# Substitutions in a nanobody against a Uma2 family endonuclease

The target was a Uma2 family endonuclease from a Myxococcales bacterium.

Target sequence: MGEAAKKSKLTYAEYLALEEASEGRHEFIDGEAYAMAGGTSRHAVVGANVIAALAQALRGRRCFPVAGSQRIRVPATGGAFYADATVVCDRYVHADDDPDGLTNPTVIVEVLSPSTQDYDRGEKFEHYRLLPSLQHYLLVTATEQSIQHRQRTGDGWRITYHTDGALHLAALGIDLALDDVYANLDMVDGPAAE

Starting nanobody, numbered sequentially along the chain: QVQLVESGGGLVQAGGSLRLSCAASGRTSSIYIMGWFRQAPGKEREIVGAIGWRGGNTYYADSVRGRVTISRDYAQNTVYLQMNSLKPEDTAVYYCAALVYLSGSSKRVSFNESYWGQGTQVTVSS

All structures and outcomes here came from computational prediction, not from measurement.

## G52Y and Y115L

The binder's G52, in CDR2, grazed target A21, while Y115, in CDR3, brushed target E3. With both replaced, predicted binding was weaker, and the starting design remained the incumbent. The mutant could not be placed reliably on the target, so no contacts were available to explain the loss.

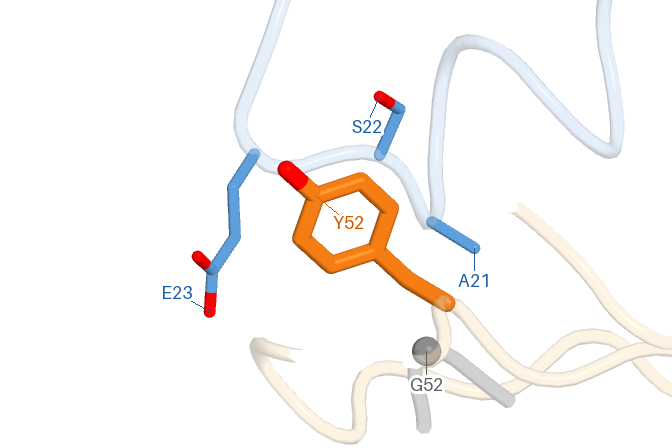
G52Y near target A21, S22 and E23, with the old side chain in gray, the new one in orange and target residues in blue. Throughout, dashed lines are the polar contacts of just the one model drawn; the text counts only contacts that most of the models share.

## R54Y, T58D and Y115I

Binder R54 had no consistent partner, T58 lightly touched target E20 and A21, and Y115 just reached target E3. This mutant scored below the incumbent and was dropped. Its binding geometry was uncertain, and no single substitution could be blamed.

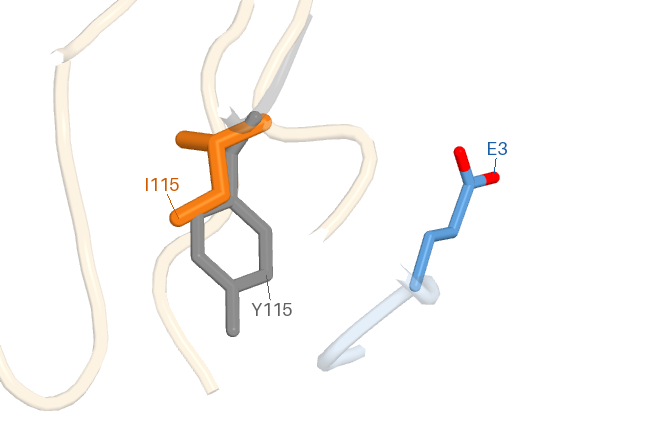
Y115I beside target E3, with the mutant laid onto the earlier design's pose.

## G52M and N112Y

Methionine replaced binder G52, at the edge of target A21, and tyrosine replaced CDR3's N112, which rested against target E32. The predicted effect was negative, so neither was kept. No dependable pose emerged. Both substitutions added bulk, making crowding one possible cause.

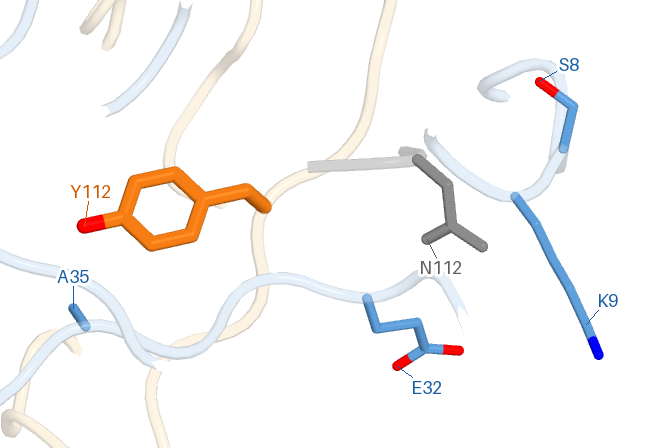
N112Y with target S8, K9, E32 and A35, the mutant superimposed on the earlier design's pose.

## T58D

Here T58D appeared alone, changing the CDR2 threonine that skimmed target E20 and A21. Predicted binding weakened, and the incumbent stood. The mutant's placement was unclear, but a new negative charge may have been unwelcome in the general vicinity of target E20.

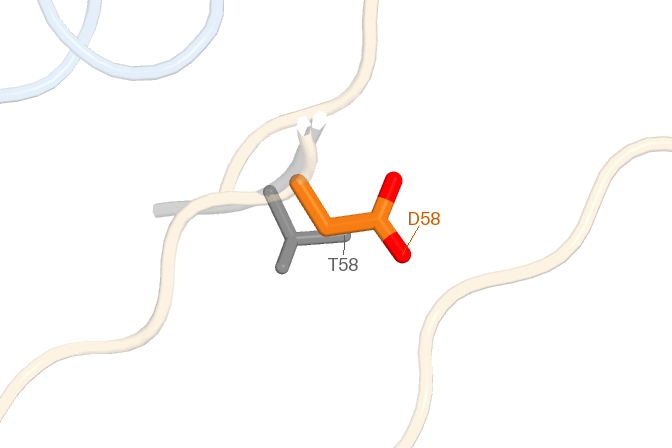
T58D, with no target residue close enough to be drawn.

## G52E

Binder G52, in marginal contact with target A21, became glutamate. The mutant scored below the incumbent and was discarded. It had no trustworthy pose, though a long acidic side chain might have crowded the site or been repelled by target E23. Crowding would also fit the earlier tyrosine and methionine mutants.

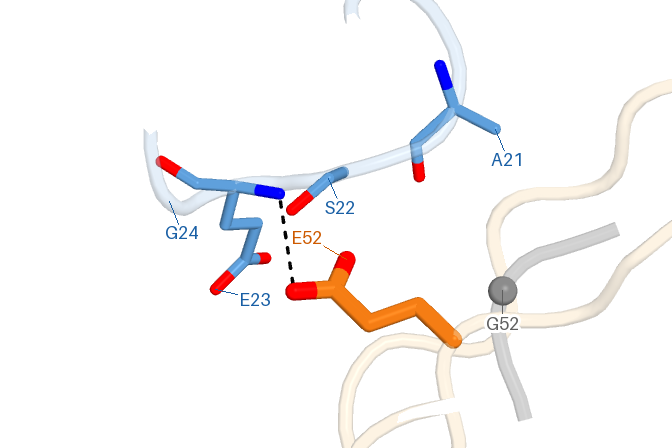
G52E alongside target A21, S22, E23 and G24.

## G52S, G55S and R108K

The CDR2 glycines G52 and G55 grazed target A21 and E23, respectively. In CDR3, R108 lay against target Y34 and formed a salt bridge with target E123. Predicted binding was essentially unchanged, and the incumbent stayed.

Binder S52 made only light contact, S55 hydrogen-bonded to target E23, and K108 kept the packing but not the salt bridge. Elsewhere, binder S114 gained a backbone hydrogen bond with target K7, while CDR1 lost packing on target L18 and A21. Gains and losses may have cancelled.

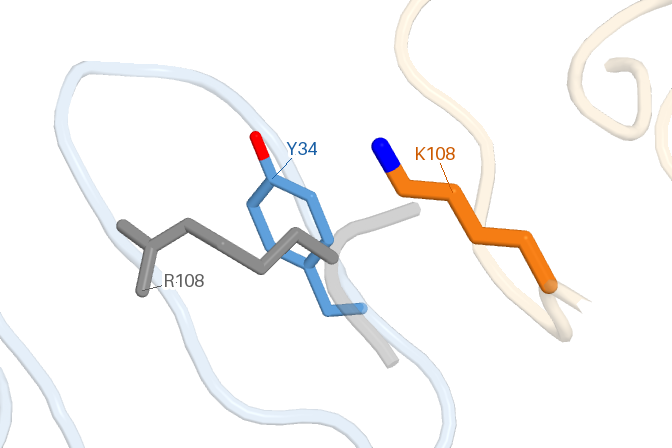
R108K beside target Y34, with the old binder laid onto the new pose.

## Y59R

Arginine replaced CDR2's Y59, which lay against A17 and E20 on a target helix. The predicted effect was negative, and tyrosine was retained. Although arginine could in principle pair with that glutamate, the complex could not be modelled with confidence. A flat aromatic ring probably covered this helix surface better than a flexible, charged chain.

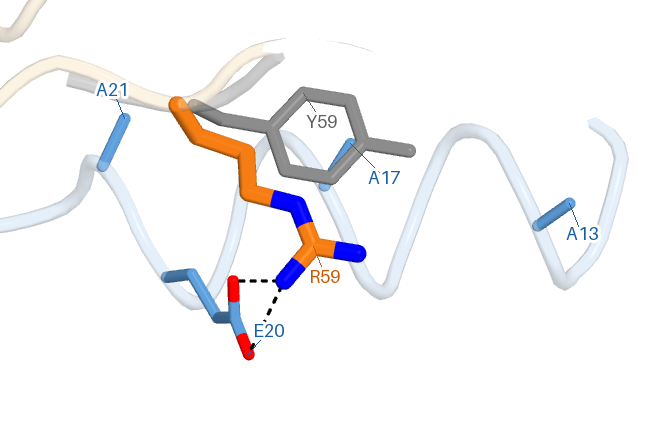
Y59R with target A13, A17, E20 and A21.

## I51K, N57W and V109L

In CDR2, I51 brushed target A21 and N57 packed against it, while CDR3's V109 skimmed target A33, Y34 and A35. The combination scored below the incumbent and was set aside. With no reliable pose and three simultaneous changes, the cause stayed unresolved.

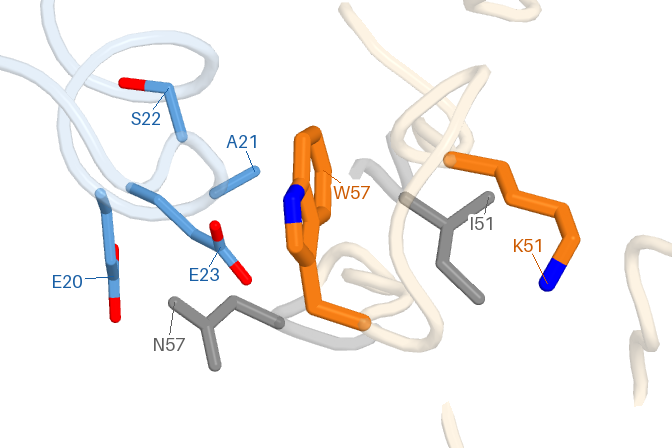
N57W and I51K near target E20, A21, S22 and E23.

## Y32D

In CDR1, Y32 packed against target L18, S22 and H26 and hydrogen-bonded to that histidine. With aspartate in its place, predicted binding was stronger, and this mutant became the incumbent.

Binder D32 kept a hydrogen bond to target H26 but gave up the ring's packing. The pose shifted: binder Y101 settled against target A35, while I33 lost its packing on target A21, and F111 on target H26 and A33. The smaller residue may have let the nanobody seat itself better, though the contacts alone did not explain the gain.

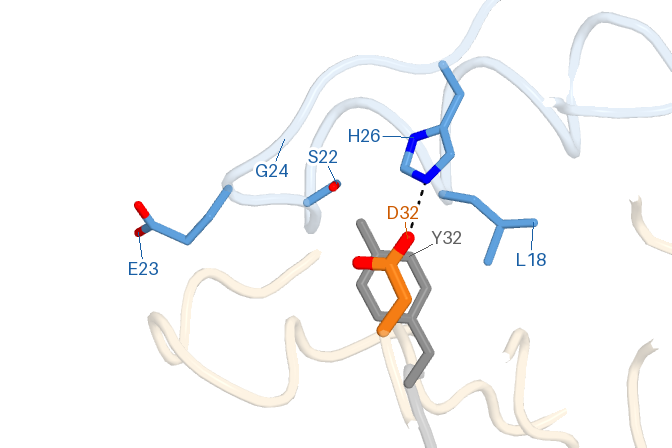
Y32D among target L18, S22, E23, G24 and H26.

## N112R

In the new incumbent, binder N112 hydrogen-bonded to target E32. Changing it to arginine had a negative predicted effect, so asparagine stayed. In a shifted pose, R112 only brushed target E32 and Y34, although binder L99 gained packing on target L18. Opposite charges did not produce a salt bridge. Together with the earlier N112Y mutant, this suggested that a compact polar residue fitted better.

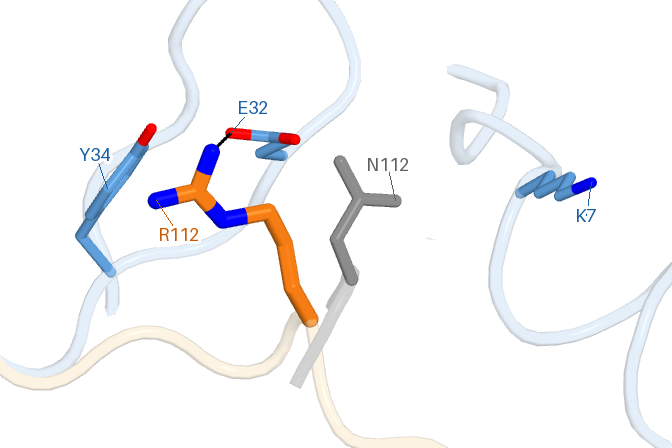
N112R with target K7, E32 and Y34.

## I33V and V109M

CDR1's I33 sat against target L18 and S22, and CDR3's V109 lightly touched target A33, Y34 and A35. The double mutant scored above the incumbent and replaced it.

Binder V33 kept both partners and added target A21, whereas M109 remained peripheral. As the pose moved, binder R45 hydrogen-bonded to the backbone of target K9, L99 met target A33, and R108 lost its packing on target Y119. Valine may have nestled more closely against the helix, but its effect was not separated from methionine's.

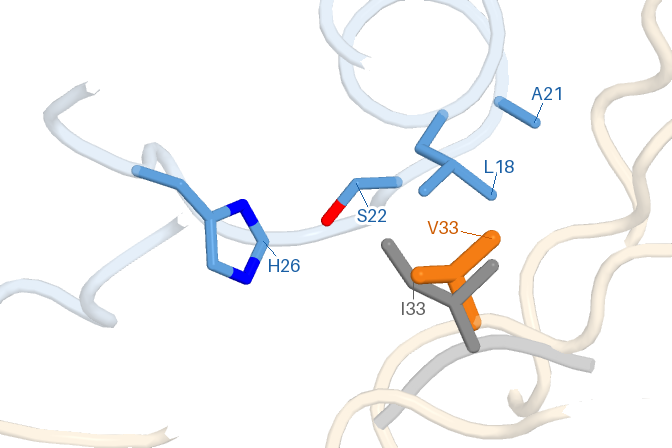
I33V beside target L18, A21, S22 and H26.

## G55N, F111V and E113F

Binder G55 hydrogen-bonded through its backbone to target E23. In CDR3, F111 leaned on target L10 and L18, and E113 had no lasting contact. The predicted effect was positive, and all three substitutions were carried forward.

The pose changed again. Binder N55 hydrogen-bonded to target E23 and the backbone of A21, V111 paired backbone to backbone with target A33, and F113 found no steady partner. Binder R108 and S110 gained packing on target Y119 and Y34, respectively, while hydrogen bonds to target H26 and K9 disappeared. The smaller valine perhaps let CDR3 approach the target strand while asparagine secured CDR2, though neither was tested alone.

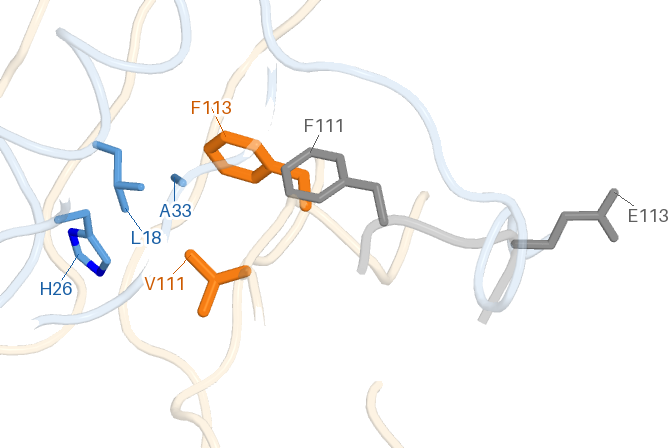
F111V and E113F with target L18, H26 and A33, the old binder superimposed on the new pose.

## R54S and L99A

CDR2's R54 just reached target E23, and CDR3's L99 pressed against target L18. Shortening both strengthened predicted binding, giving a new incumbent.

Neither new side chain did more than graze the target. Instead, binder V33 regained packing on target L18, lost in the previous step, and binder N55 and Y101 gained hydrogen bonds to target S22. Some contacts with target E32 and A33 were lost. Removing bulk plausibly allowed neighbouring residues to close in.

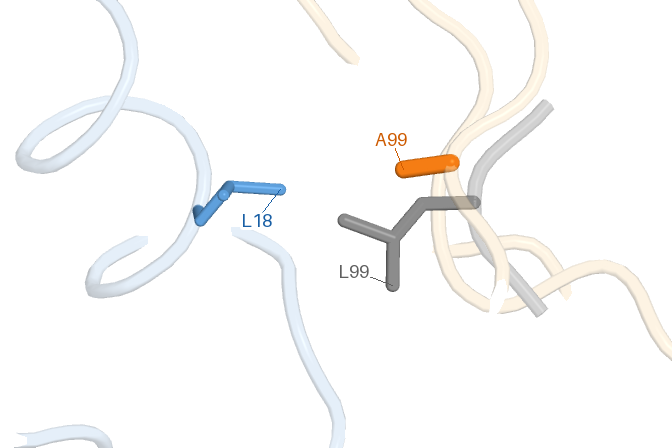
L99A next to target L18.

## N57F and F113L

Binder N57 now only skimmed target E20 and A21, while F113 had come to rest on target L10 and L18. This mutant scored far below the incumbent and was rejected.

Binder F57 packed against target A21, and L113 engaged target S8 and L10 but no longer L18. Framework residues Q39 and R45 reached target A5, yet binder D32 lost contacts with target S22 and E23, and I47 with target A13. The new contacts apparently could not make up for poorer hydrophobic coverage and a loosened CDR1.

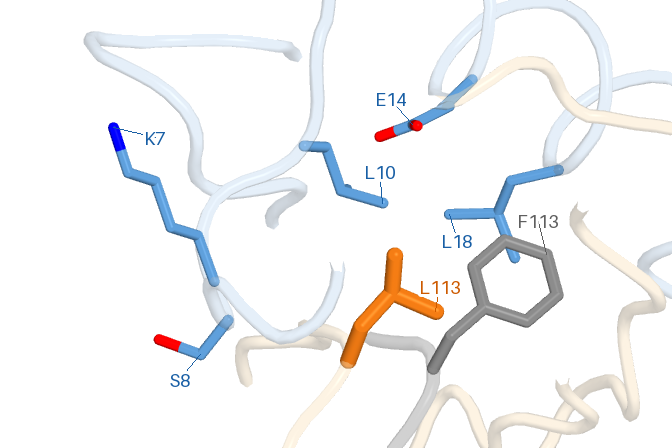
F113L among target K7, S8, L10, E14 and L18.

## A99W and Y115F

In CDR3, A99 made only glancing contact with target L18, and Y115 rested on target A4. Predicted binding became much weaker, leaving the incumbent in place.

Binder W99 packed broadly against target L10, L18, H26 and A33, while F115 had no stable contact. Despite some gains elsewhere, binder N55 lost its hydrogen bond to target S22, and Y101 lost its bonds to target S22 and H26. Tryptophan may have wedged these partners apart, consistent with the earlier gain when L99 was shortened, although Y115F could also have contributed.

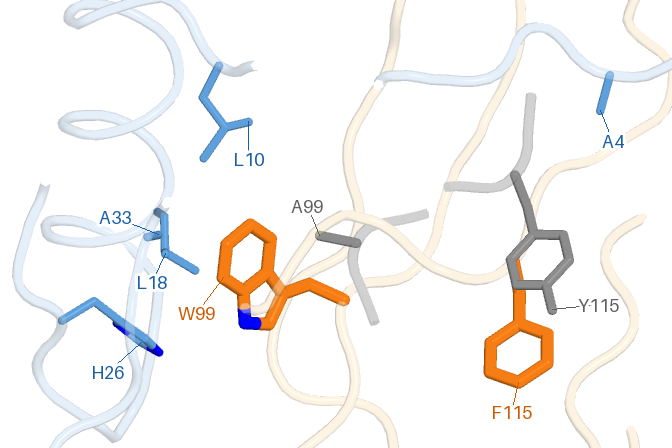
A99W and Y115F with target A4, L10, L18, H26 and A33.

## G52S and F113W

Binder G52 still grazed target A21, and F113 bridged target L10 and L18. The pair had a negative predicted effect and was not adopted.

Binder S52 touched the target only lightly, and W113 kept target L18 but lost L10. Binder S54 gained a hydrogen bond to target E23, I47 traded target E14 for A17, and D32 again lost contacts with target S22 and E23. Since G52S had appeared in a neutral mutant, the larger ring was the likelier cause, though it was not isolated.

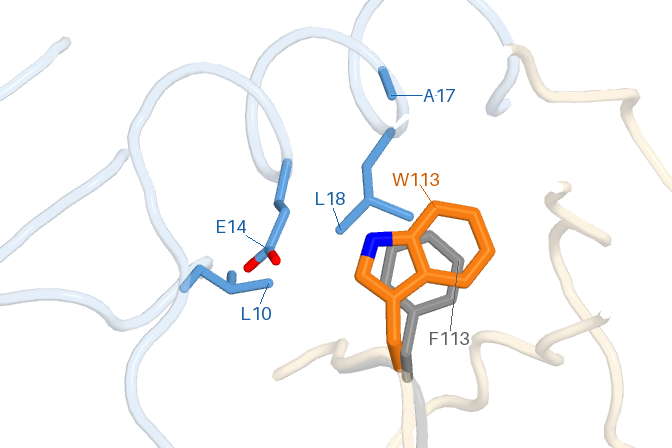
F113W near target L10, E14, A17 and L18.

## Y32D, I33V, R54S, G55N, L99A, V109M, F111V and E113F together

The best design carried these eight substitutions, scored far above the starting nanobody and had a confidently predicted interface.

Final sequence: QVQLVESGGGLVQAGGSLRLSCAASGRTSSIDVMGWFRQAPGKEREIVGAIGWSNGNTYYADSVRGRVTISRDYAQNTVYLQMNSLKPEDTAVYYCAAAVYLSGSSKRMSVNFSYWGQGTQVTVSS

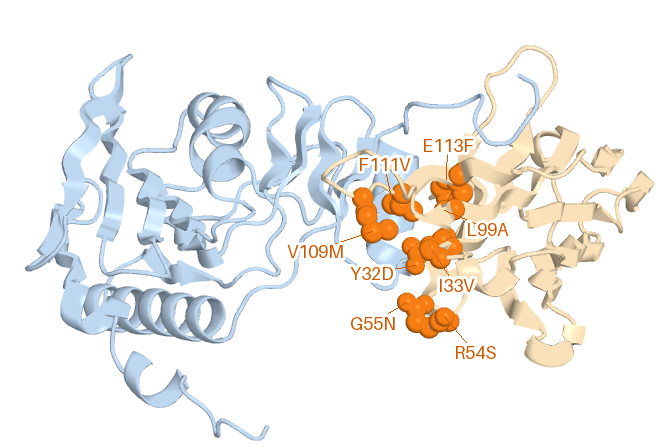
The whole final complex, with the target in pale blue, the binder in pale orange and side chains that differ from the start as orange spheres.

## What this target wanted from a binder

The predictions favored well-fitted hydrophobic side chains around target L18: valine at binder positions 33 and 111, and phenylalanine at 113, which also reached target L10. Binder F37, I47 and an aromatic Y59 covered the target helix from A13 to E20, while the backbone of binder residues 109 and 111 paired with the target strand at A35 and A33.

Around target S22, E23 and H26, they favored hydrogen-bonding residues, namely binder D32, N55 and Y101. A compact asparagine also suited position 112, where it ended up bonding to the backbone of target K7 and S8.

The changes to avoid, on these predictions, were bulk at binder positions 52 and 99, aspartate at 58, arginine at 59 or 112, and leucine or tryptophan at 113. Many of these preferences were inferred from combined substitutions, with only Y32D, G52E, T58D, Y59R and N112R tested alone.